The target was a DUF6794 domain-containing protein from unclassified Xanthomonadaceae.

Target sequence (possibly a single domain): MTWPRNVDKAVKRLLETLSAEEQEKIRVIPEDDLAGLHFGLGLWIRNEFGLWRGNRALSDSMCKEIYCHPDDLSGRIIRATWYQLQQQPATPEVP

Starting minibinder: QSSYFRQFLSLHLKLNEEAREILNSKNLSPKERKELKEELWKEIEEIMEELFEIFLEEQYKKN

All structures and binding outcomes here are computed predictions, with no experimental measurements behind them.

## Mutant 1

L13R/R33L/K37M/F55M altered both binder helices. Leu13 had packed against the target's Glu22, Lys25 and Ile26, Lys37 had formed a salt bridge with its Asp33, and Arg33 and Phe55 had only grazed it. What the mutations did to predicted binding was weaken it greatly. No reliable complex emerged, perhaps because arginine brought positive charge beside target Lys25. The starting design remained the current lead.

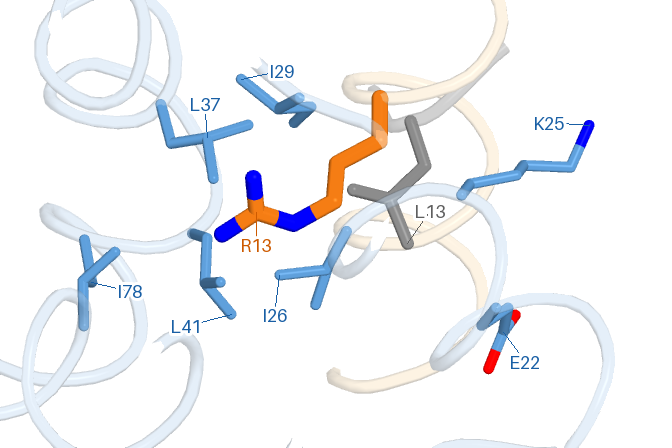
L13R overlaid on the earlier pose near target Glu22, Lys25 and Ile26, with the old side chain gray, the new one orange and target residues blue. In every panel, a dashed line is a polar contact in that particular model; a bond that most other predictions lack is treated as absent in the text.

## Mutant 2

In K14I/N16G/E49Q/F52L, Asn16 had rested on target Leu37 and Phe52 on target Leu43 and Asn47, while the others made glancing contacts. The set was expected to weaken binding and was dropped. Its pose was uncertain, but glycine may have loosened the first helix, or leucine covered less surface than the ring.

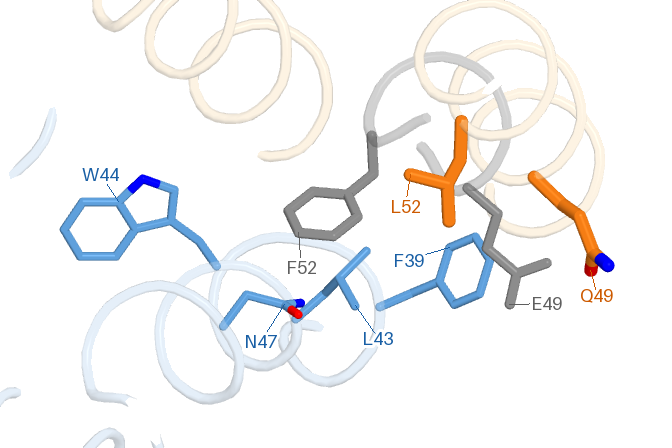
F52L and E49Q near target Phe39, Leu43, Trp44 and Asn47.

## Mutant 3

Before Q1A/L9I/E45K/F55Y, Leu9 touched the target's Leu18 and Leu41, Glu45 lay on its Phe39, Phe55 brushed its Trp44, and Gln1 had no steady partner. The variant showed improved predicted binding and became the current lead. Ile9 packed on target Leu41 and Trp44, Lys45 kept the Phe39 contact, and Tyr55 hydrogen-bonded to target Glu48. Either the repacking or the added hydroxyl could have helped.

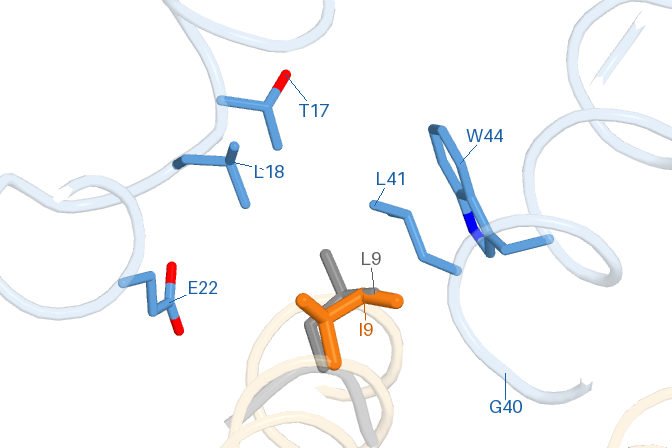
L9I among target Leu18, Leu41 and Trp44.

## Mutant 4

E46I/F52Y/L56E changed the second helix, where Phe52 now lay against target Leu43, Trp44 and Asn47, and the other two lacked stable contacts. With these mutations, the binder was predicted to bind about equally well, so the lead stood. Tyr52 added a hydrogen bond to target Glu48, possibly offset by binder His12 losing one to the target's Gly36 backbone.

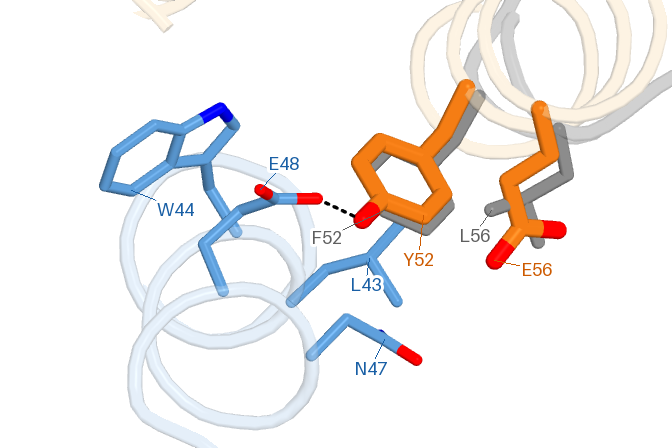
F52Y and L56E near target Leu43, Trp44, Asn47 and Glu48.

## Mutant 5

I9L/S10N/L13A changed the first helix: Ile9 on target Leu41 and Trp44, Ser10 just reaching target Glu22, and Leu13 on target Glu22, Lys25 and Ile26. Their modelled effect was to weaken binding sharply, and they were discarded. No dependable pose was found. Since the starting design had tolerated Leu9, lost hydrophobic bulk at position 13 was a likelier cause.

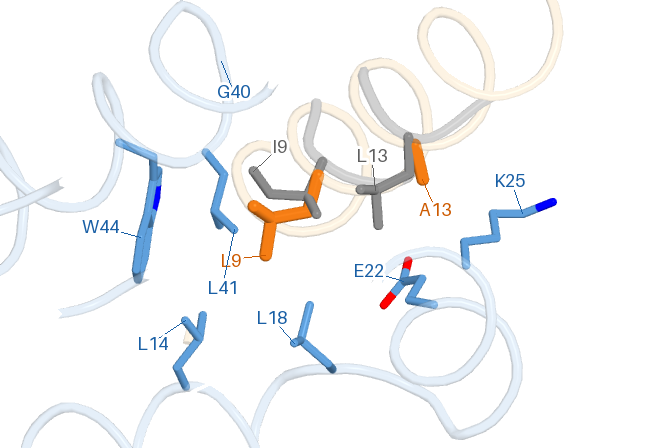
I9L and L13A overlaid on the earlier pose near target Glu22, Lys25, Leu41 and Trp44.

## Mutant 6

N16R/W41H replaced Asn16, which skimmed target Ile29, Gly36 and Leu37, and Trp41, which covered target Asp33, Ala35 and Gly36. The pair was expected to weaken binding severely and was rejected. The binder could not be placed reliably; histidine may have been too small and polar, or arginine too bulky.

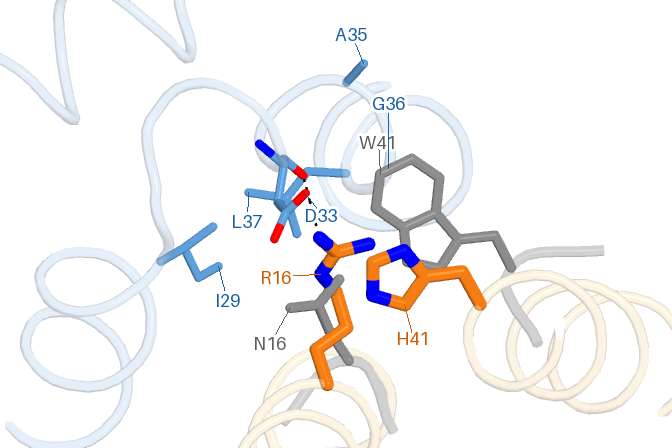
N16R and W41H near target Ile29, Asp33, Ala35, Gly36 and Leu37.

## Mutant 7

Before I9V/E17Y/L56I, Ile9 touched the target's Leu41 and Trp44, Glu17 paired with its Lys25, and Leu56 had no regular contact. The variant showed reduced predicted binding and was set aside. The shorter Val9 no longer packed on Trp44, and Tyr17 lay on target Lys25 and Val28. That new packing probably did not repay the lost salt bridge and hydrophobic contact.

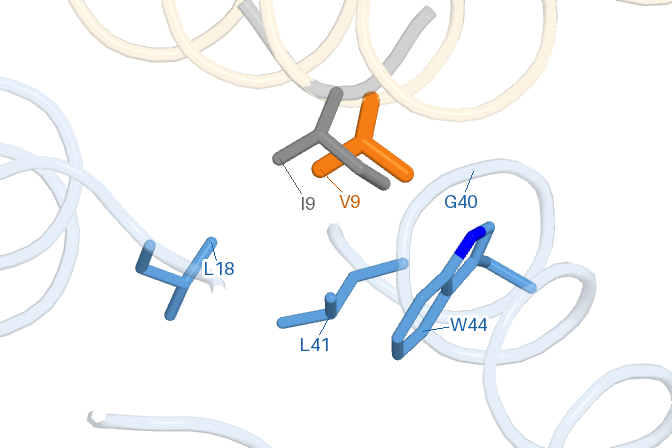
I9V near target Leu18, Gly40, Leu41 and Trp44.

## Mutant 8

In R6H/E49D, Arg6 had bonded to the target's Thr17 backbone and formed a salt bridge with its Glu22, while Glu49 had grazed its Phe39 and Leu43. Once mutated, the binder was predicted to bind better, making it the current lead. His6 hydrogen-bonded to both of arginine's partners and packed on target Leu18, while binder Ser10 gained a bond to Glu22. The compact ring may have seated the first helix more snugly, though Asp49 could also have contributed.

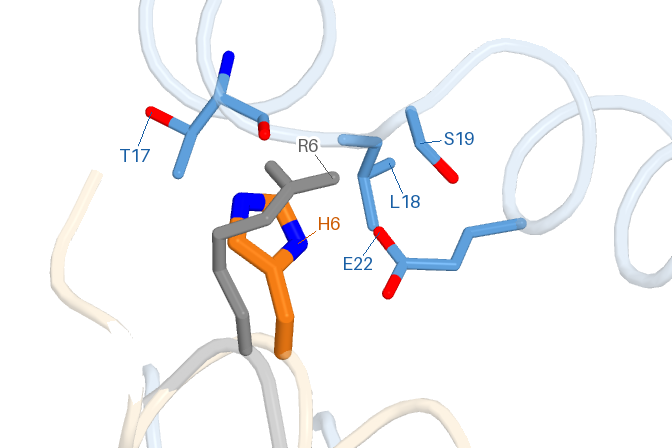
R6H near target Thr17, Leu18, Ser19 and Glu22.

## Mutant 9

N27G/I44M/F52Y changed loop residue Asn27 and second-helix Ile44, both without steady contacts, and Phe52, which lay on target Leu43, Trp44 and Asn47. What this did to computed binding was strengthen it, giving a new lead. Met44 reached target Gly36 and Phe39, and Tyr52 bonded to target Glu48, although binder Lys37 lost its salt bridge. Since F52Y had brought no net gain in mutant 4, methionine's longer reach was a plausible contributor.

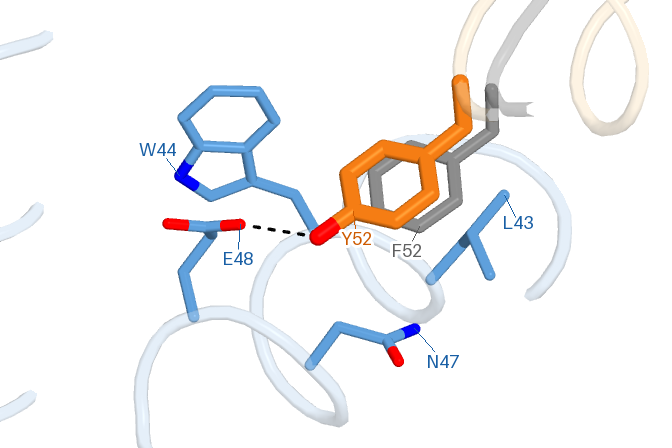
F52Y beside target Leu43, Trp44, Asn47 and Glu48.

## Mutant 10

L13F/E38A replaced Leu13, still against target Glu22, Lys25 and Ile26, and Glu38, which had no lasting contact. The pair was expected to leave binding about as it was, and was not kept. Phe13 additionally reached target Leu37, but binder His6 lost target Thr17 and Leu18, and binder Phe8 lost target Leu43, suggesting an even trade.

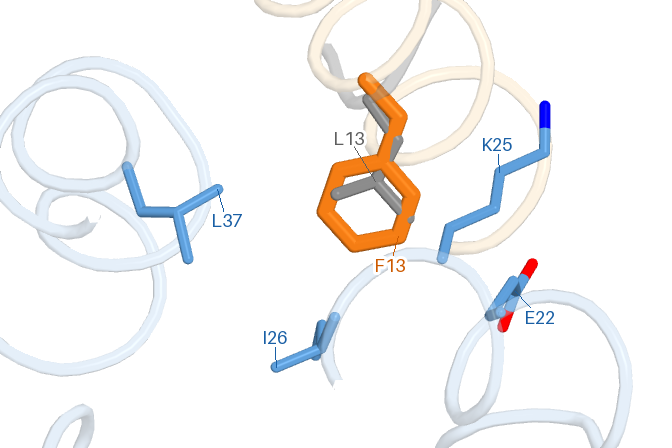
L13F among target Glu22, Lys25, Ile26 and Leu37.

## Mutant 11

Before F5Y/K45M/Y52W/Y55N, Phe5 touched target Thr17, Leu18 and Trp44, and Lys45 touched target Phe39. Tyr52 and Tyr55 both met Trp44, with Tyr52 also bonding to target Glu48. The variant showed weaker modelled binding and was dropped. Tyr5 left Thr17 and Leu18 and bonded to Glu48, Trp52 lacked that bond, and Asn55 lost contact. Thinner aromatic packing probably hurt.

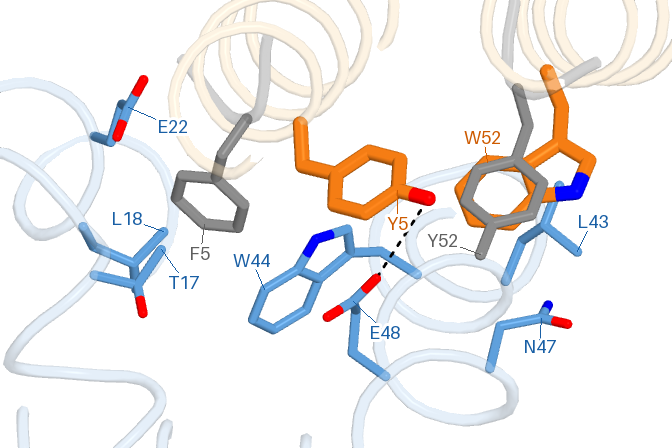
Y52W and F5Y near target Thr17, Leu18, Trp44 and Glu48.

## Mutant 12

S10Q/M44E/K45R changed Ser10, hydrogen-bonded to target Glu22, Met44, on target Gly36 and Phe39, and Lys45, also on Phe39. With these substitutions, the binder was predicted to bind worse, and the lead held. Gln10 and Arg45 kept their partners, but Glu44 only grazed Gly36. A carboxylate likely suited this nonpolar patch poorly, and binder His6 and Phe8 also lost contacts.

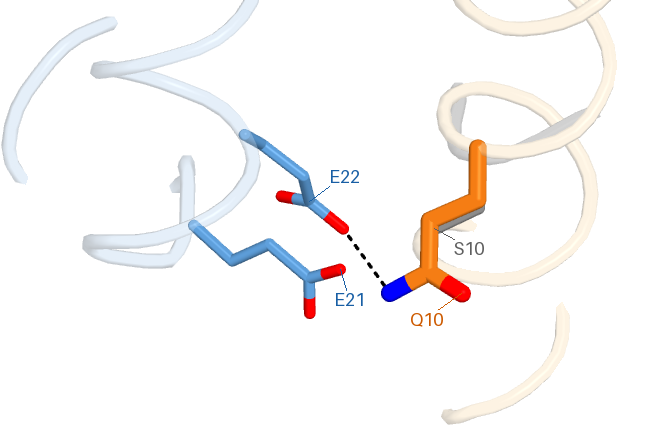
S10Q near target Glu21 and Glu22.

## Mutant 13

In F5R/S10R/R20K, Phe5 had packed on the target's Thr17, Leu18 and Trp44, Ser10 had bonded to its Glu22, and Arg20 had touched its Pro30 and paired with its Asp33. The predicted effect was to weaken binding drastically, and the mutant was abandoned. No trustworthy pose emerged, possibly because a charge had displaced the hydrophobic ring at position 5.

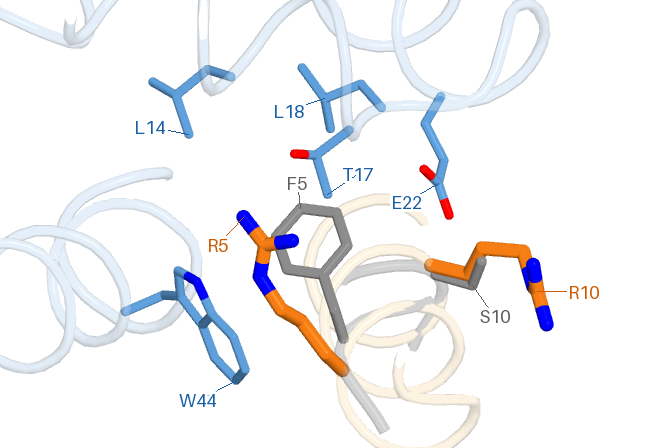
F5R and S10R overlaid on the earlier pose near target Thr17, Leu18, Glu22 and Trp44.

## Mutant 14

L13F/K62L changed Leu13, on target Glu22, Lys25 and Ile26, and Lys62, which had no steady partner near the binder's end. It was expected to leave binding essentially unchanged, so the lead stayed. As in mutant 10, Phe13 gained target Leu37 while binder His6 and Phe8 lost contacts, again apparently cancelling out.

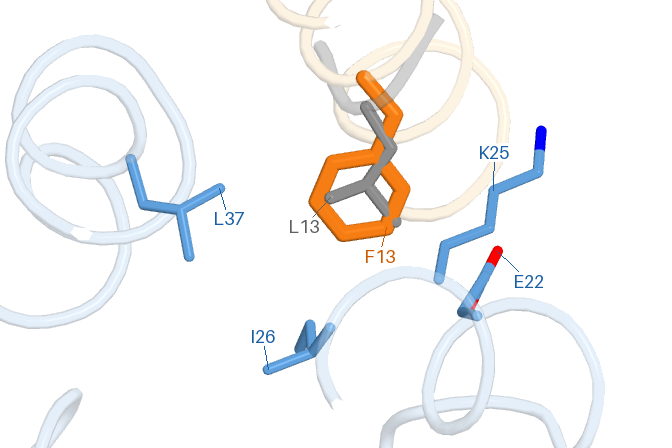
L13F against target Glu22, Lys25, Ile26 and Leu37.

## Mutant 15

Before H6F/F8R/M44Q, His6 bonded to target Thr17 and Glu22, Phe8 lay on target Gly40, Leu43 and Trp44, and Met44 covered target Gly36 and Phe39. The variant showed greatly reduced predicted binding and was rejected. Phe6 merely packed on Thr17, while Arg8 and Gln44 held no stable contacts. Polar and nonpolar groups had seemingly each been put where the other was needed.

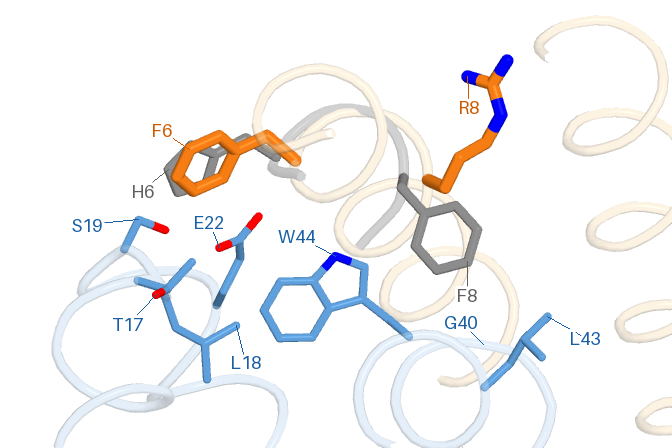
H6F and F8R near target Thr17, Glu22, Gly40, Leu43 and Trp44.

## Mutant 16

I9Q/L13F/K45R/Y52H changed Ile9, on target Glu22 and Leu41, Leu13, beside target Ile26, Lys45, on target Phe39, and Tyr52, spanning target Leu43, Trp44, Asn47 and Glu48. So altered, the binder was predicted to bind far worse and was discarded. Gln9 bonded to the target's Gly40 and Leu41 backbone, while His52 lost Trp44 and Glu48. The new bonds probably could not compensate for burying a polar amide and shrinking the ring.

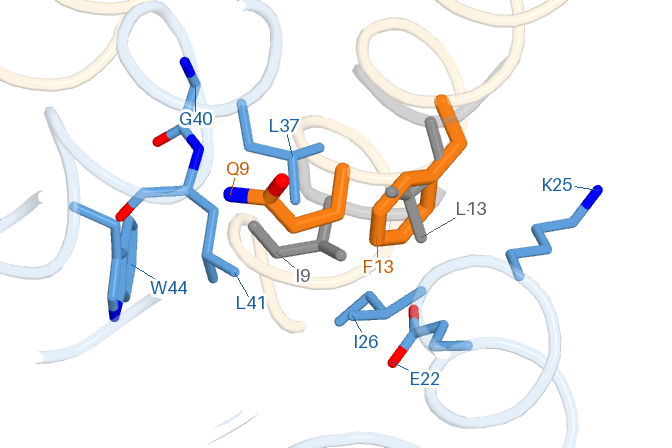
L13F and I9Q near target Glu22, Ile26, Leu37, Gly40 and Leu41.

## Mutant 17

In L13F/W41Y/Y60R, Leu13 had touched target Glu22, Lys25 and Ile26, Trp41 had covered target Ala35, Gly36 and Phe39, and Tyr60 had no consistent contact. What the set did to predicted binding was strengthen it, and it became the current lead. Phe13 again reached target Leu37, and Tyr41 kept tryptophan's packing while hydrogen-bonding to the Gly36 backbone. With L13F neutral in mutants 10 and 14, that hydroxyl was the likeliest help, although Arg60 could not be excluded.

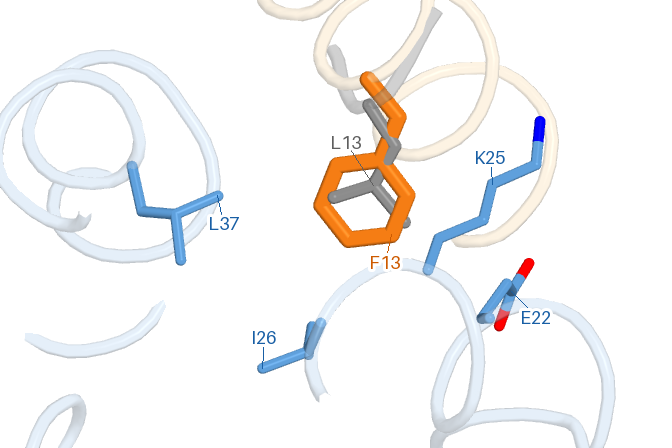
L13F beside target Glu22, Lys25, Ile26 and Leu37.

## Mutant 18

F5Y/F13Y/E17P/M48I replaced Phe5, on target Thr17, Leu18 and Trp44, Phe13, near target Ile26 and Leu37, Glu17, paired with target Lys25, and Met48, on target Phe39 and Gly40. It was expected to weaken binding heavily and was not kept. No convincing complex formed; proline may have broken the first helix, or the added hydroxyls may have disturbed hydrophobic packing.

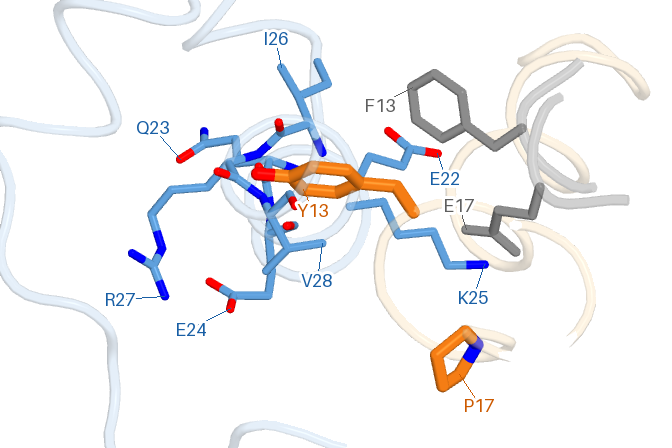
F13Y and E17P overlaid on the earlier pose near target Glu22, Lys25, Ile26 and Val28.

## Mutant 19

A19V/Q59M changed one residue in each helix, neither in steady contact with the target. The variant showed improved computed binding and became the current lead. Neither new side chain engaged the target. Binder Tyr55 gained a hydrogen bond to target Trp44, but Phe8 lost its packing there and Tyr52 its bond to target Glu48, so the contacts did not explain the gain.

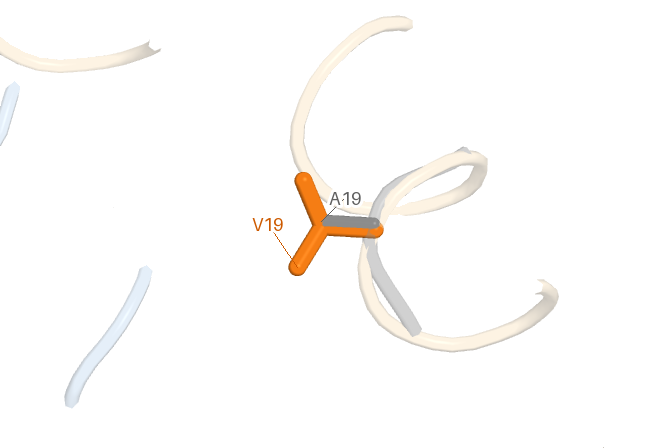
A19V, with no target residue close enough to be drawn.

## What the predictions favored

Mutant 19 was the best overall, combining the mutations of mutants 3, 8, 9, 17 and 19. It had a confidently modelled interface and far better predicted binding than the start.

Final sequence: ASSYFHQFISLHFKLNEEVREILNSKGLSPKERKELKEELYKEMKEIMDELYEIYLEEMRKKN

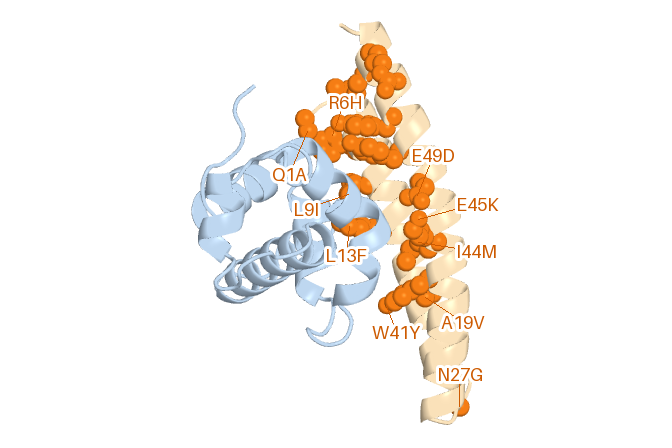
The final complex, with the target pale blue, the binder pale orange and side chains differing from the start as orange spheres.

Because mutations came in groups, individual preferences remained inferences. On the first helix, the predictions favored hydrophobic side chains: Phe5 against target Leu18 and Trp44, Phe8 over target Gly40, Ile9 on target Leu41, and leucine or phenylalanine at 13 beside target Ile26. Polar support came from His6 bonding to target Glu22, His12 to the target's Leu37, Gly40 and Leu41 backbone, and Arg20 pairing with target Asp33.

On the second helix, they favored Tyr41, packing and hydrogen-bonding at target Gly36, flexible Met44 and Met48 against target Phe39, and aromatic rings at 52 and 55 around target Trp44.

They disfavored mutants with charged or strongly polar residues at binder positions 5, 8, 9, 13 or 44, smaller side chains at 9, 13, 52 or 55, histidine at 41, or glycine or proline within the first helix. Extra hydrogen bonds did not reliably make up for lost hydrophobic packing.